Interviewer: A leucine lies exposed at the end of a heavily charged stretch of helix on our target, a coiled coil domain-containing protein from Desulfovermiculus.

The target sequence is MRTREEYIQDLKEKLDELNSKIDELQLQGKLAEMESRQEYEQQVQKFTDRRDEILERLNKMRDSSDEAWEDLRKGVDQAWSHLKEAFEQARSHFK

The starting minibinder is SNAEAEAGLSPAQKIARRRRIRRRNFKQSALASPRQLQSDGQKKLSSLQQKLAASSDGAERAELQAQIAEVHQVFREVEAYVRRIQ

The two are predicted to dock like this:
């Protein structure tokens, strides 16, 4: 059974890995033609904002009660799954 | 298999093992991407250098030189990225 602290650590590691892929996308955009760069920048900003929202939810989860954190976890799982899927769709678009 | 490798491990040991595997797999995948970025950057650099060599317009040359400097900055950022994921 995964504790709250173990869940938070696992999610932060997944977000760190996503951050690296967002950085890669930003570098790819800097090498793209001028007309495409705005699209890259907009996607990078969107993913960064969503990541920050998840990090904020994780911080609130750390301070929550043992009874409340399970509902918070479900919300974080859904937000993470949505972000991961949106990123994969965007990555496929830029290929 | 992962199931056989986890036989006899405690729940905490299974979590730690899965974290190590995920990090290893990510690192291997992430290191492949810098090679592609470097290749793309070199292609763009070569194209810009050819355009610069053929240009005699001062404004166009200044713009091409700025784009070349930008590609070199990307190379530095790729190096920094590689250091972060190792």
């Amino acid at each position: 059974m995964r504790t709250r602290e173990e869940y938070i650590q696992d999610l932060k590691e997944k977000l760190d890995e996503l951050n690296s892929k967002i950085d890669e996308l930003q570098l790819q955009g800097k090498l793209a033609e001028m007309e495409s760069r705005q699209e890259y920048e907009q996607q990078v900003q969107k993913f960064t904002d969503r990541r920050d929202e998840i990090l904020e939810r994780l911080n609130k989860m750390r301070d929550s009660s043992d009874e409340a954190w399970e509902d918070l976890r479900k919300g974080v799982d859904q937000a993470w799954s949505h972000l991961k899927e949106a990123f994969e769709q965007a990555r496929s678009h830029f290929k | 298999s992962n199931a056989e490798a986890e036989a006899g491990l405690s729940p905490a040991q299974k979590i730690a093992r899965r974290r190590r595997i995920r990090r290893r797999n990510f690192k291997q995948s992430a290191l492949a991407s810098p090679r592609q970025l470097q290749s793309d950057g070199q292609k763009k650099l070569s194209s810009l250098q050819q355009k610069l060599a053929a240009s005699s317009d001062g404004a166009e040359r200044a713009e091409l030189q700025a784009q070349i400097a930008e590609v070199h900055q990307v190379f530095r950022e790729v190096e920094a990225y590689v250091r972060r994921i190792q």

How do they meet?

Designer: Every structure and outcome here is a prediction, with no binding measurements behind it. That leucine, target L31, touches binder K44, V71 and V74, while binder L37 lies against target L27 and Q28. Further along, binder F26 covers target E17, S20 and K21, and binder arginines pair with target D10, E13, E17 and D23. This design is our first reference.

Interviewer: The first trial changes the binder's L to I at position 37 and E to A at 77. What happens?

Designer: It is a predicted loss. I37 keeps the contacts with target L27 and Q28 and adds E24, but A77 cannot form the salt bridge to target K30 and hardly reaches L27. That lost pairing may matter, though either mutation could be responsible.

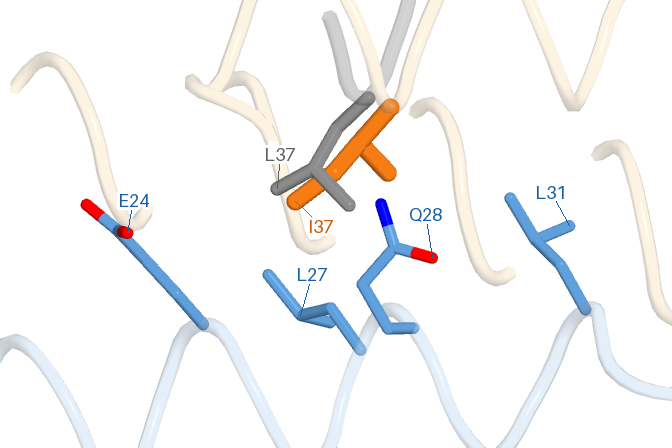
L to I at 37 near target E24, L27, Q28 and L31, with the old side chain gray, the new one orange and target residues blue. These views use one predicted model apiece and draw its polar contacts as dashes; the discussion ignores those that don't recur across predictions.

Interviewer: What about S to H at 33, E to D at 70 and I to H at 85?

Designer: These are expected to reduce affinity, and the binder cannot be placed reliably. S33 hydrogen-bonds to target E24, E70 pairs with target R37, and I85 only grazes target S20. Histidine may crowd position 33, or the shorter aspartate may fall short of its partner.

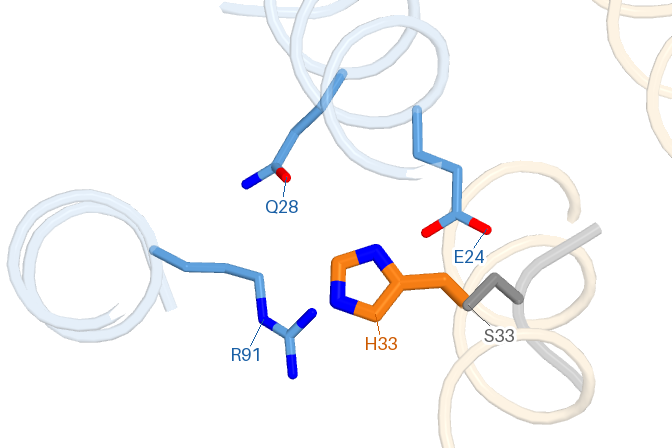
S to H at 33, with target E24, Q28 and R91.

Interviewer: And L to D at 37, K to E at 44 and E to L at 77?

Designer: The predicted loss is large, with no dependable binding geometry. Aspartate puts charge beside the greasy target L27, and L77 cannot pair with target K30. Glutamate at 44 might suit nearby target R37, but it cannot donate lysine's hydrogen bonds to the backbone of target L31 and A32.

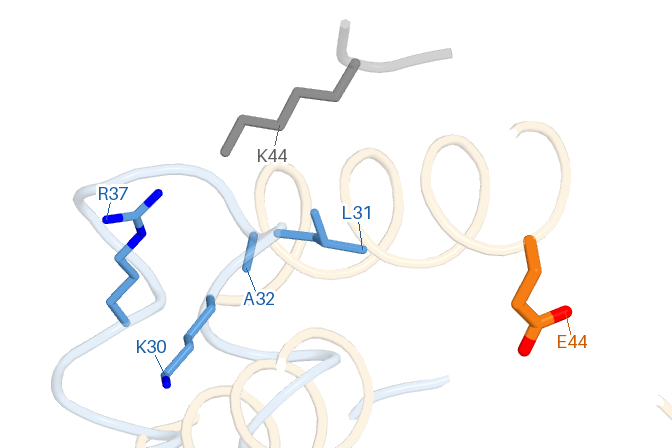
K to E at 44, overlaid on the reference pose, with target K30, L31, A32 and R37.

Interviewer: Suppose we take P to M at 11, R to E at 22 and V to A at 71.

Designer: They are predicted to be tolerated, leaving the reference unchanged. Position 11 hardly touched the target, but 22 loses its salt bridges to target E13 and E17, and 71 leaves target L31. The binder shifts, perhaps compensating as its V78 meets target L27 and its Y81 hydrogen-bonds to target S20 and E24.

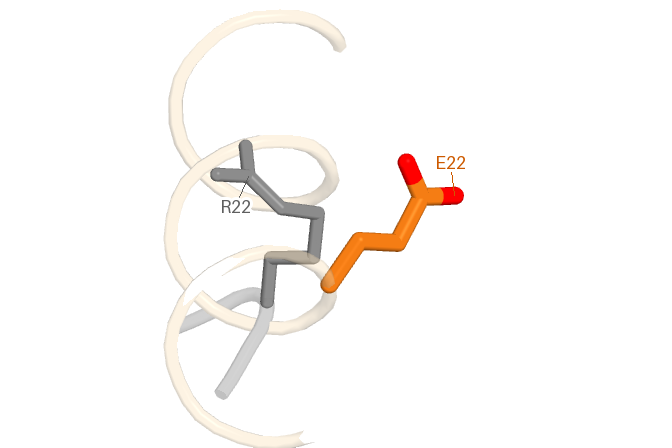
R to E at 22, with the old binder overlaid on the new pose and no target residue close enough to draw.

Interviewer: How do R to Y at 22, F to N at 26 and L to A at 37 fare?

Designer: They are predicted to destabilize the complex severely, leaving its arrangement uncertain. A positive charge facing target glutamates disappears, along with the ring over target E17, S20 and K21 and most of the side chain against target L27. Together, that probably removes too much support.

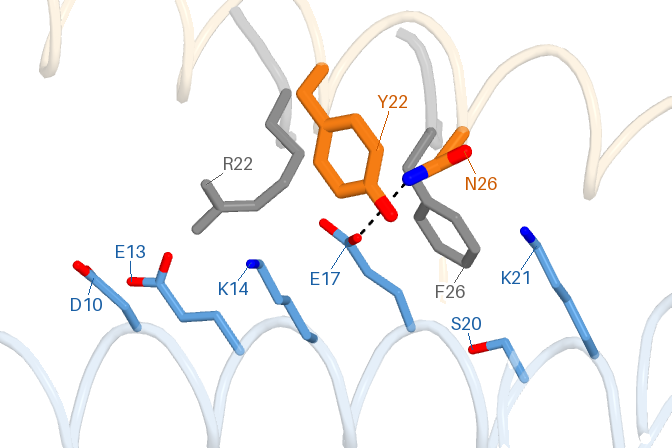
R to Y at 22 and F to N at 26, with target D10, E13, K14, E17, S20 and K21.

Interviewer: What of I to V at 21, S to G at 33 and Y to R at 81?

Designer: This is a predicted gain and becomes the reference. Where tyrosine simply rested against target S20, R81 hydrogen-bonds to it and forms salt bridges with target D23 and E24. That plausibly offsets the bonds lost by binder residues 33, 77 and 84, although no mutation is isolated. Position 21 stays off the interface.

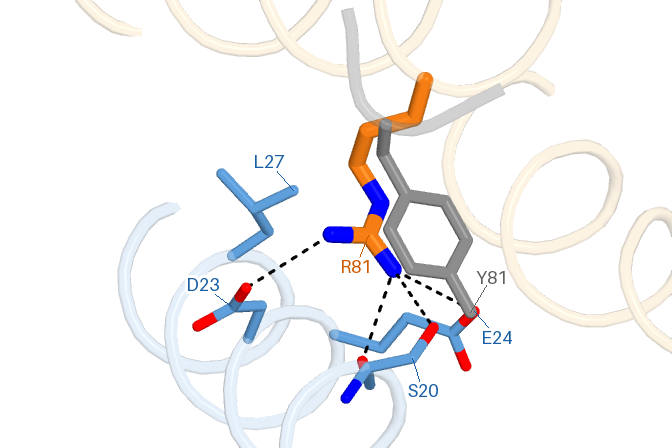
Y to R at 81, with target S20, D23, E24 and L27.

Interviewer: Then N to Q at 2, Q to R at 28 and F to L at 75?

Designer: Predicted affinity is essentially unchanged, and the reference stays. None of these binder positions holds a lasting target contact before or after.

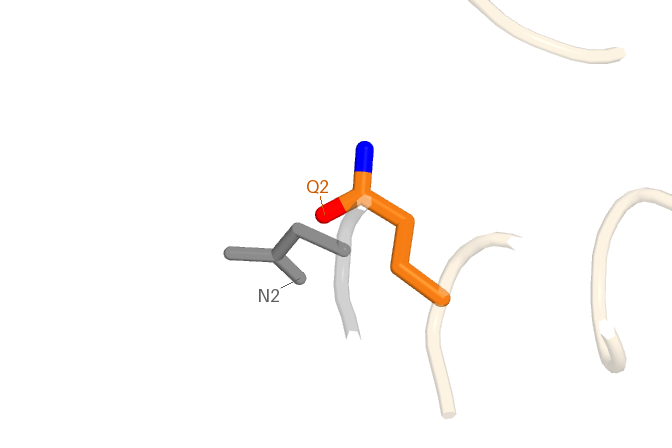
N to Q at 2, with no target residue close enough to draw.

Interviewer: And S to E at 29 with E to P at 79?

Designer: That makes a much poorer predicted binder. The contacts don't explain it, since neither position engages the target and binder E77 even regains target K30. Proline lacks the backbone hydrogen a helix needs, so it may distort the binder's third helix.

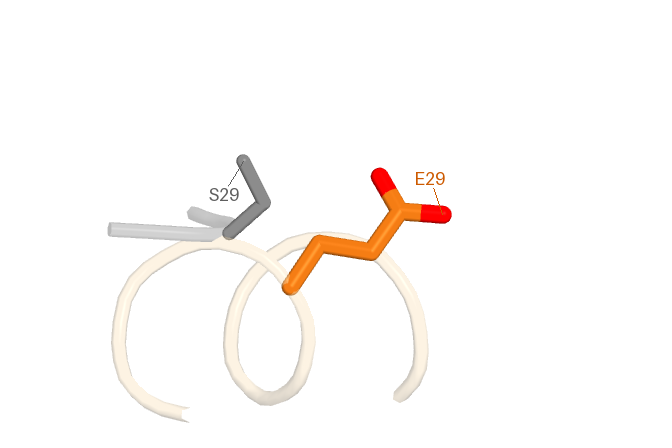
S to E at 29, with no target residue close enough to draw.

Interviewer: What follows from R to N at 19, L to F at 37 and K to D at 44?

Designer: The set is predicted to be highly damaging, and no trustworthy placement emerges. R19 has no stable partner in this reference, so suspicion falls on the others. Phenylalanine may fit poorly against target E24, L27 and Q28, and aspartate cannot replace lysine's hydrogen bonds to the target backbone.

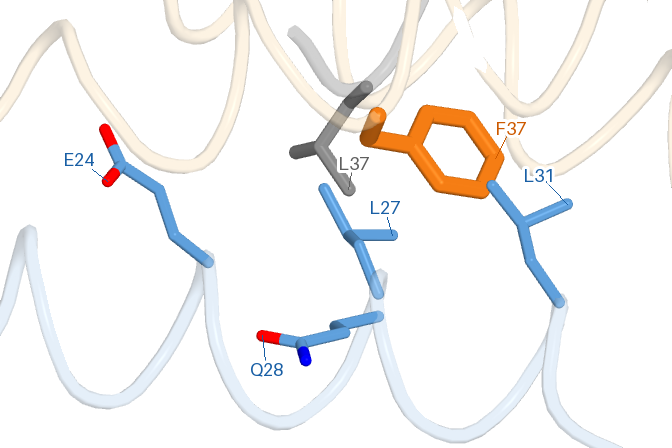
L to F at 37, overlaid on the reference pose, with target E24, L27, Q28 and L31.

Interviewer: How about R to L at 23, A to K at 30 and E to Y at 70?

Designer: They are expected to reduce affinity sharply. Y70 leans against target K30 and R37, but the salt bridge to R37 is gone, which may be the cost. The lysine at binder position 30 only brushes the target, as alanine did, and position 23 has no persistent contact either way.

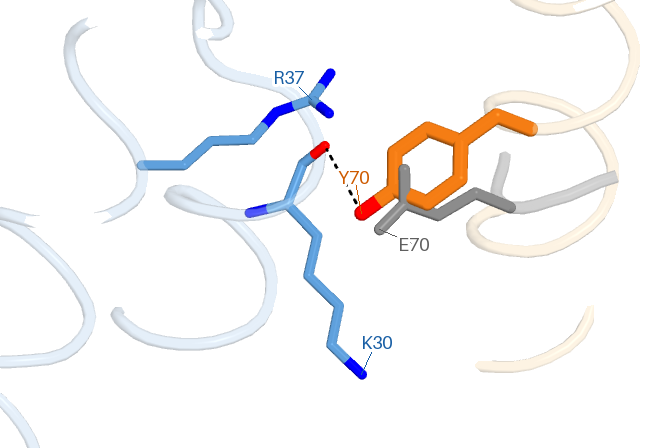
E to Y at 70, with target K30 and R37.

Interviewer: And R to K at 19, V to A at 74 and R to Y at 81?

Designer: This is a large predicted loss, with the docking unresolved. The change at 19 is conservative, but alanine would withdraw from target L27, K30 and L31, and tyrosine gives up the salt bridges to target D23 and E24. The starting design docks with Y81, so tyrosine alone seems an incomplete explanation.

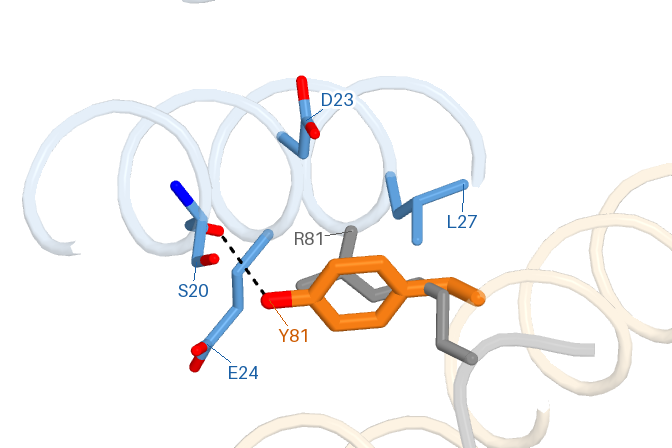
R to Y at 81, with target S20, D23, E24 and L27.

Interviewer: What does A to S at 12 do alongside Q to R at 28?

Designer: The pair is predicted to be neutral and is not kept. Both binder positions remain without a regular target partner.

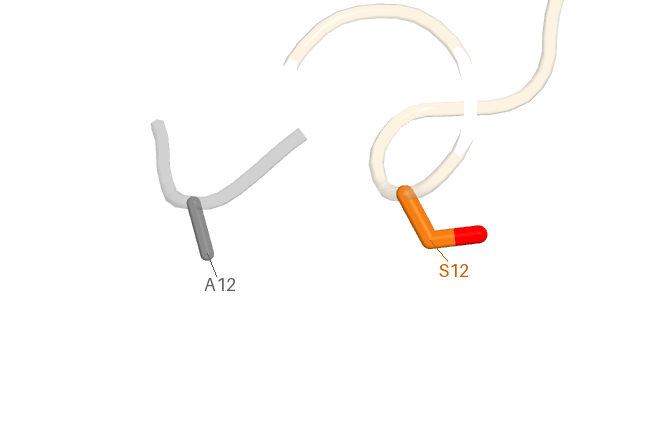
A to S at 12, with the old binder overlaid on the new pose and no target residue close enough to draw.

Interviewer: And A to S at 12 with P to A at 34 and H to E at 72?

Designer: That is predicted to be advantageous and gives us a new reference. Contacts offer no explanation: none of the new residues engages the target, and binder R81 loses target D23. P34 only skimmed target E24, and replacing it with alanine may steady the binder's second helix.

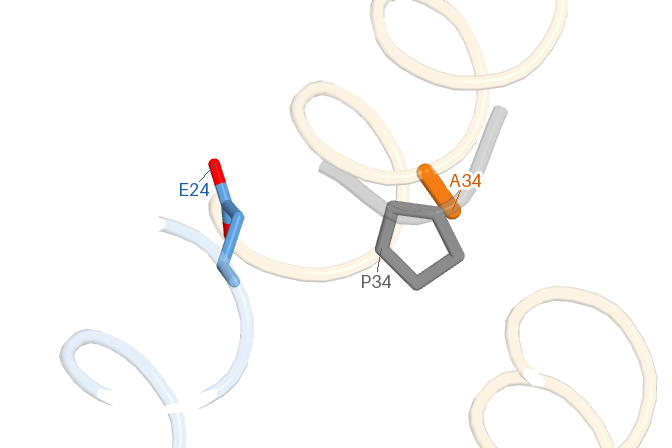
P to A at 34, with target E24.

Interviewer: What comes of Q to R at 38 and R to H at 81?

Designer: They are expected to enhance affinity, and both enter the reference. H81 merely rests against target S20, giving up arginine's hydrogen bonds and its bridge to target E24, so those appear dispensable. R38 finds no partner, but binder R23 now touches target E13 and pairs with E17, which may contribute.

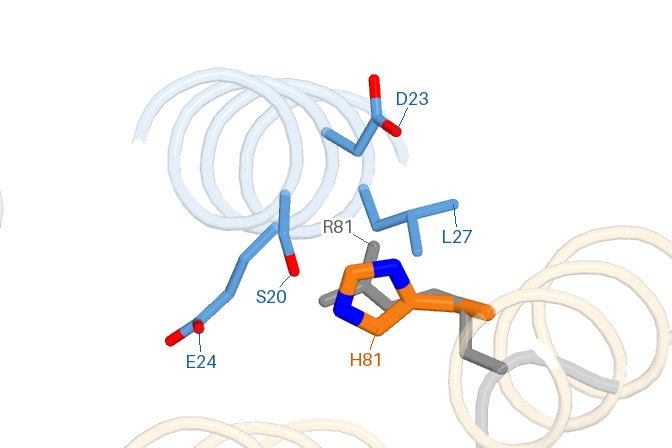
R to H at 81, with target S20, D23, E24 and L27.

Interviewer: What about F to Y at 26, G to Y at 33 and E to Q at 70?

Designer: The result is a poorer predicted binder. Y26 adds a hydrogen bond to target S20, and Y33 reaches target E24, Q28 and R91. However, Q70 turns the salt bridge with target R37 into a hydrogen bond. The added contacts may not repay that lost charge, or may themselves bring strain.

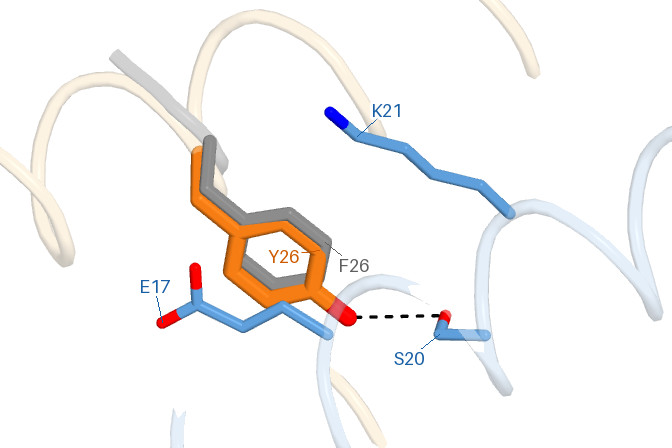
F to Y at 26, with target E17, S20 and K21.

Interviewer: And R to K at 23, L to G at 37 and V to Y at 71?

Designer: They are predicted to destabilize the complex greatly. K23 bridges to target E13 instead of E17, and Y71 still touches target L31. Glycine abandons target L27 and Q28, while binder K44 loses its hold on target L31. I suspect the stripped leucine side chain matters most.

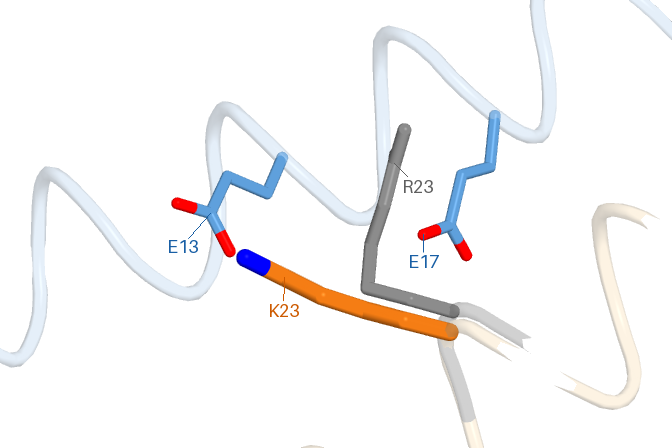
R to K at 23, with target E13 and E17.

Interviewer: How do F to W at 26, L to A at 37 and V to L at 74 turn out?

Designer: They are predicted to be very damaging, with no convincing bound arrangement. Alanine shrinks the surface offered to target L27 and Q28. The larger residues may crowd target E17 and S20 at position 26, and target K30 and L31 at position 74.

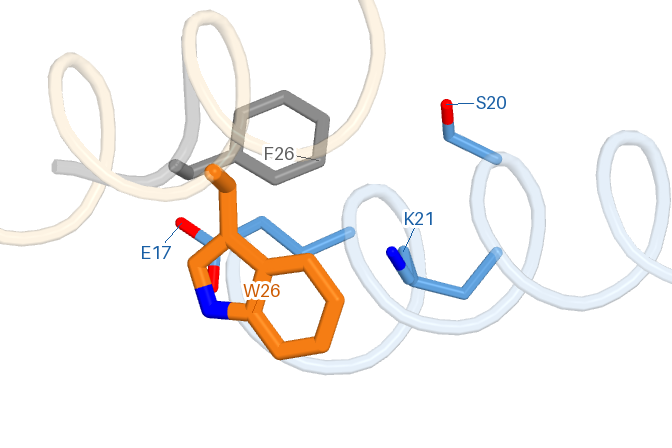
F to W at 26, with target E17, S20 and K21.

Interviewer: Which design is best overall?

Designer: The reference from the trial that introduced R38 and H81 is best, a far better predicted binder than the start, with a confidently modelled interface. It also carries S12, V21, G33, A34 and E72.

Its sequence is SNAEAEAGLSPSQKIARRRRVRRRNFKQSALAGARQLRSDGQKKLSSLQQKLAASSDGAERAELQAQIAEVEQVFREVEAHVRRIQ

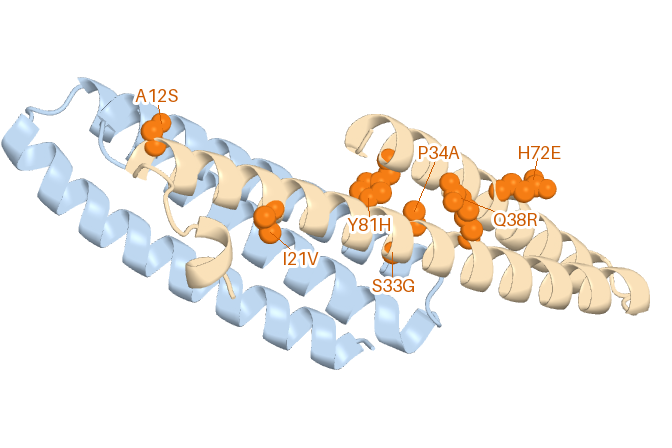
The final complex, with the target pale blue, the binder pale orange and side chains that differ from the start as orange spheres.

Interviewer: So what does this target want?

Designer: The predictions favor medium-sized hydrophobic side chains around target L27 and L31, supplied by binder L37, V71 and V74, with binder K44 hydrogen-bonding to the L31 backbone. They favor binder F26 over target E17 and S20, and histidine at 81 beside that serine. Charges are complementary: binder arginines 19, 22 and 23 face target D10, E13 and E17, binder R84 meets target D23, and binder E70 and E77 pair with target R37 and K30.

Because mutations came in groups, individual effects remain inferences. Still, the predictions argue against replacing binder L37 or E70, putting an acid at 44, resizing 26 or 74, or placing proline within the third helix.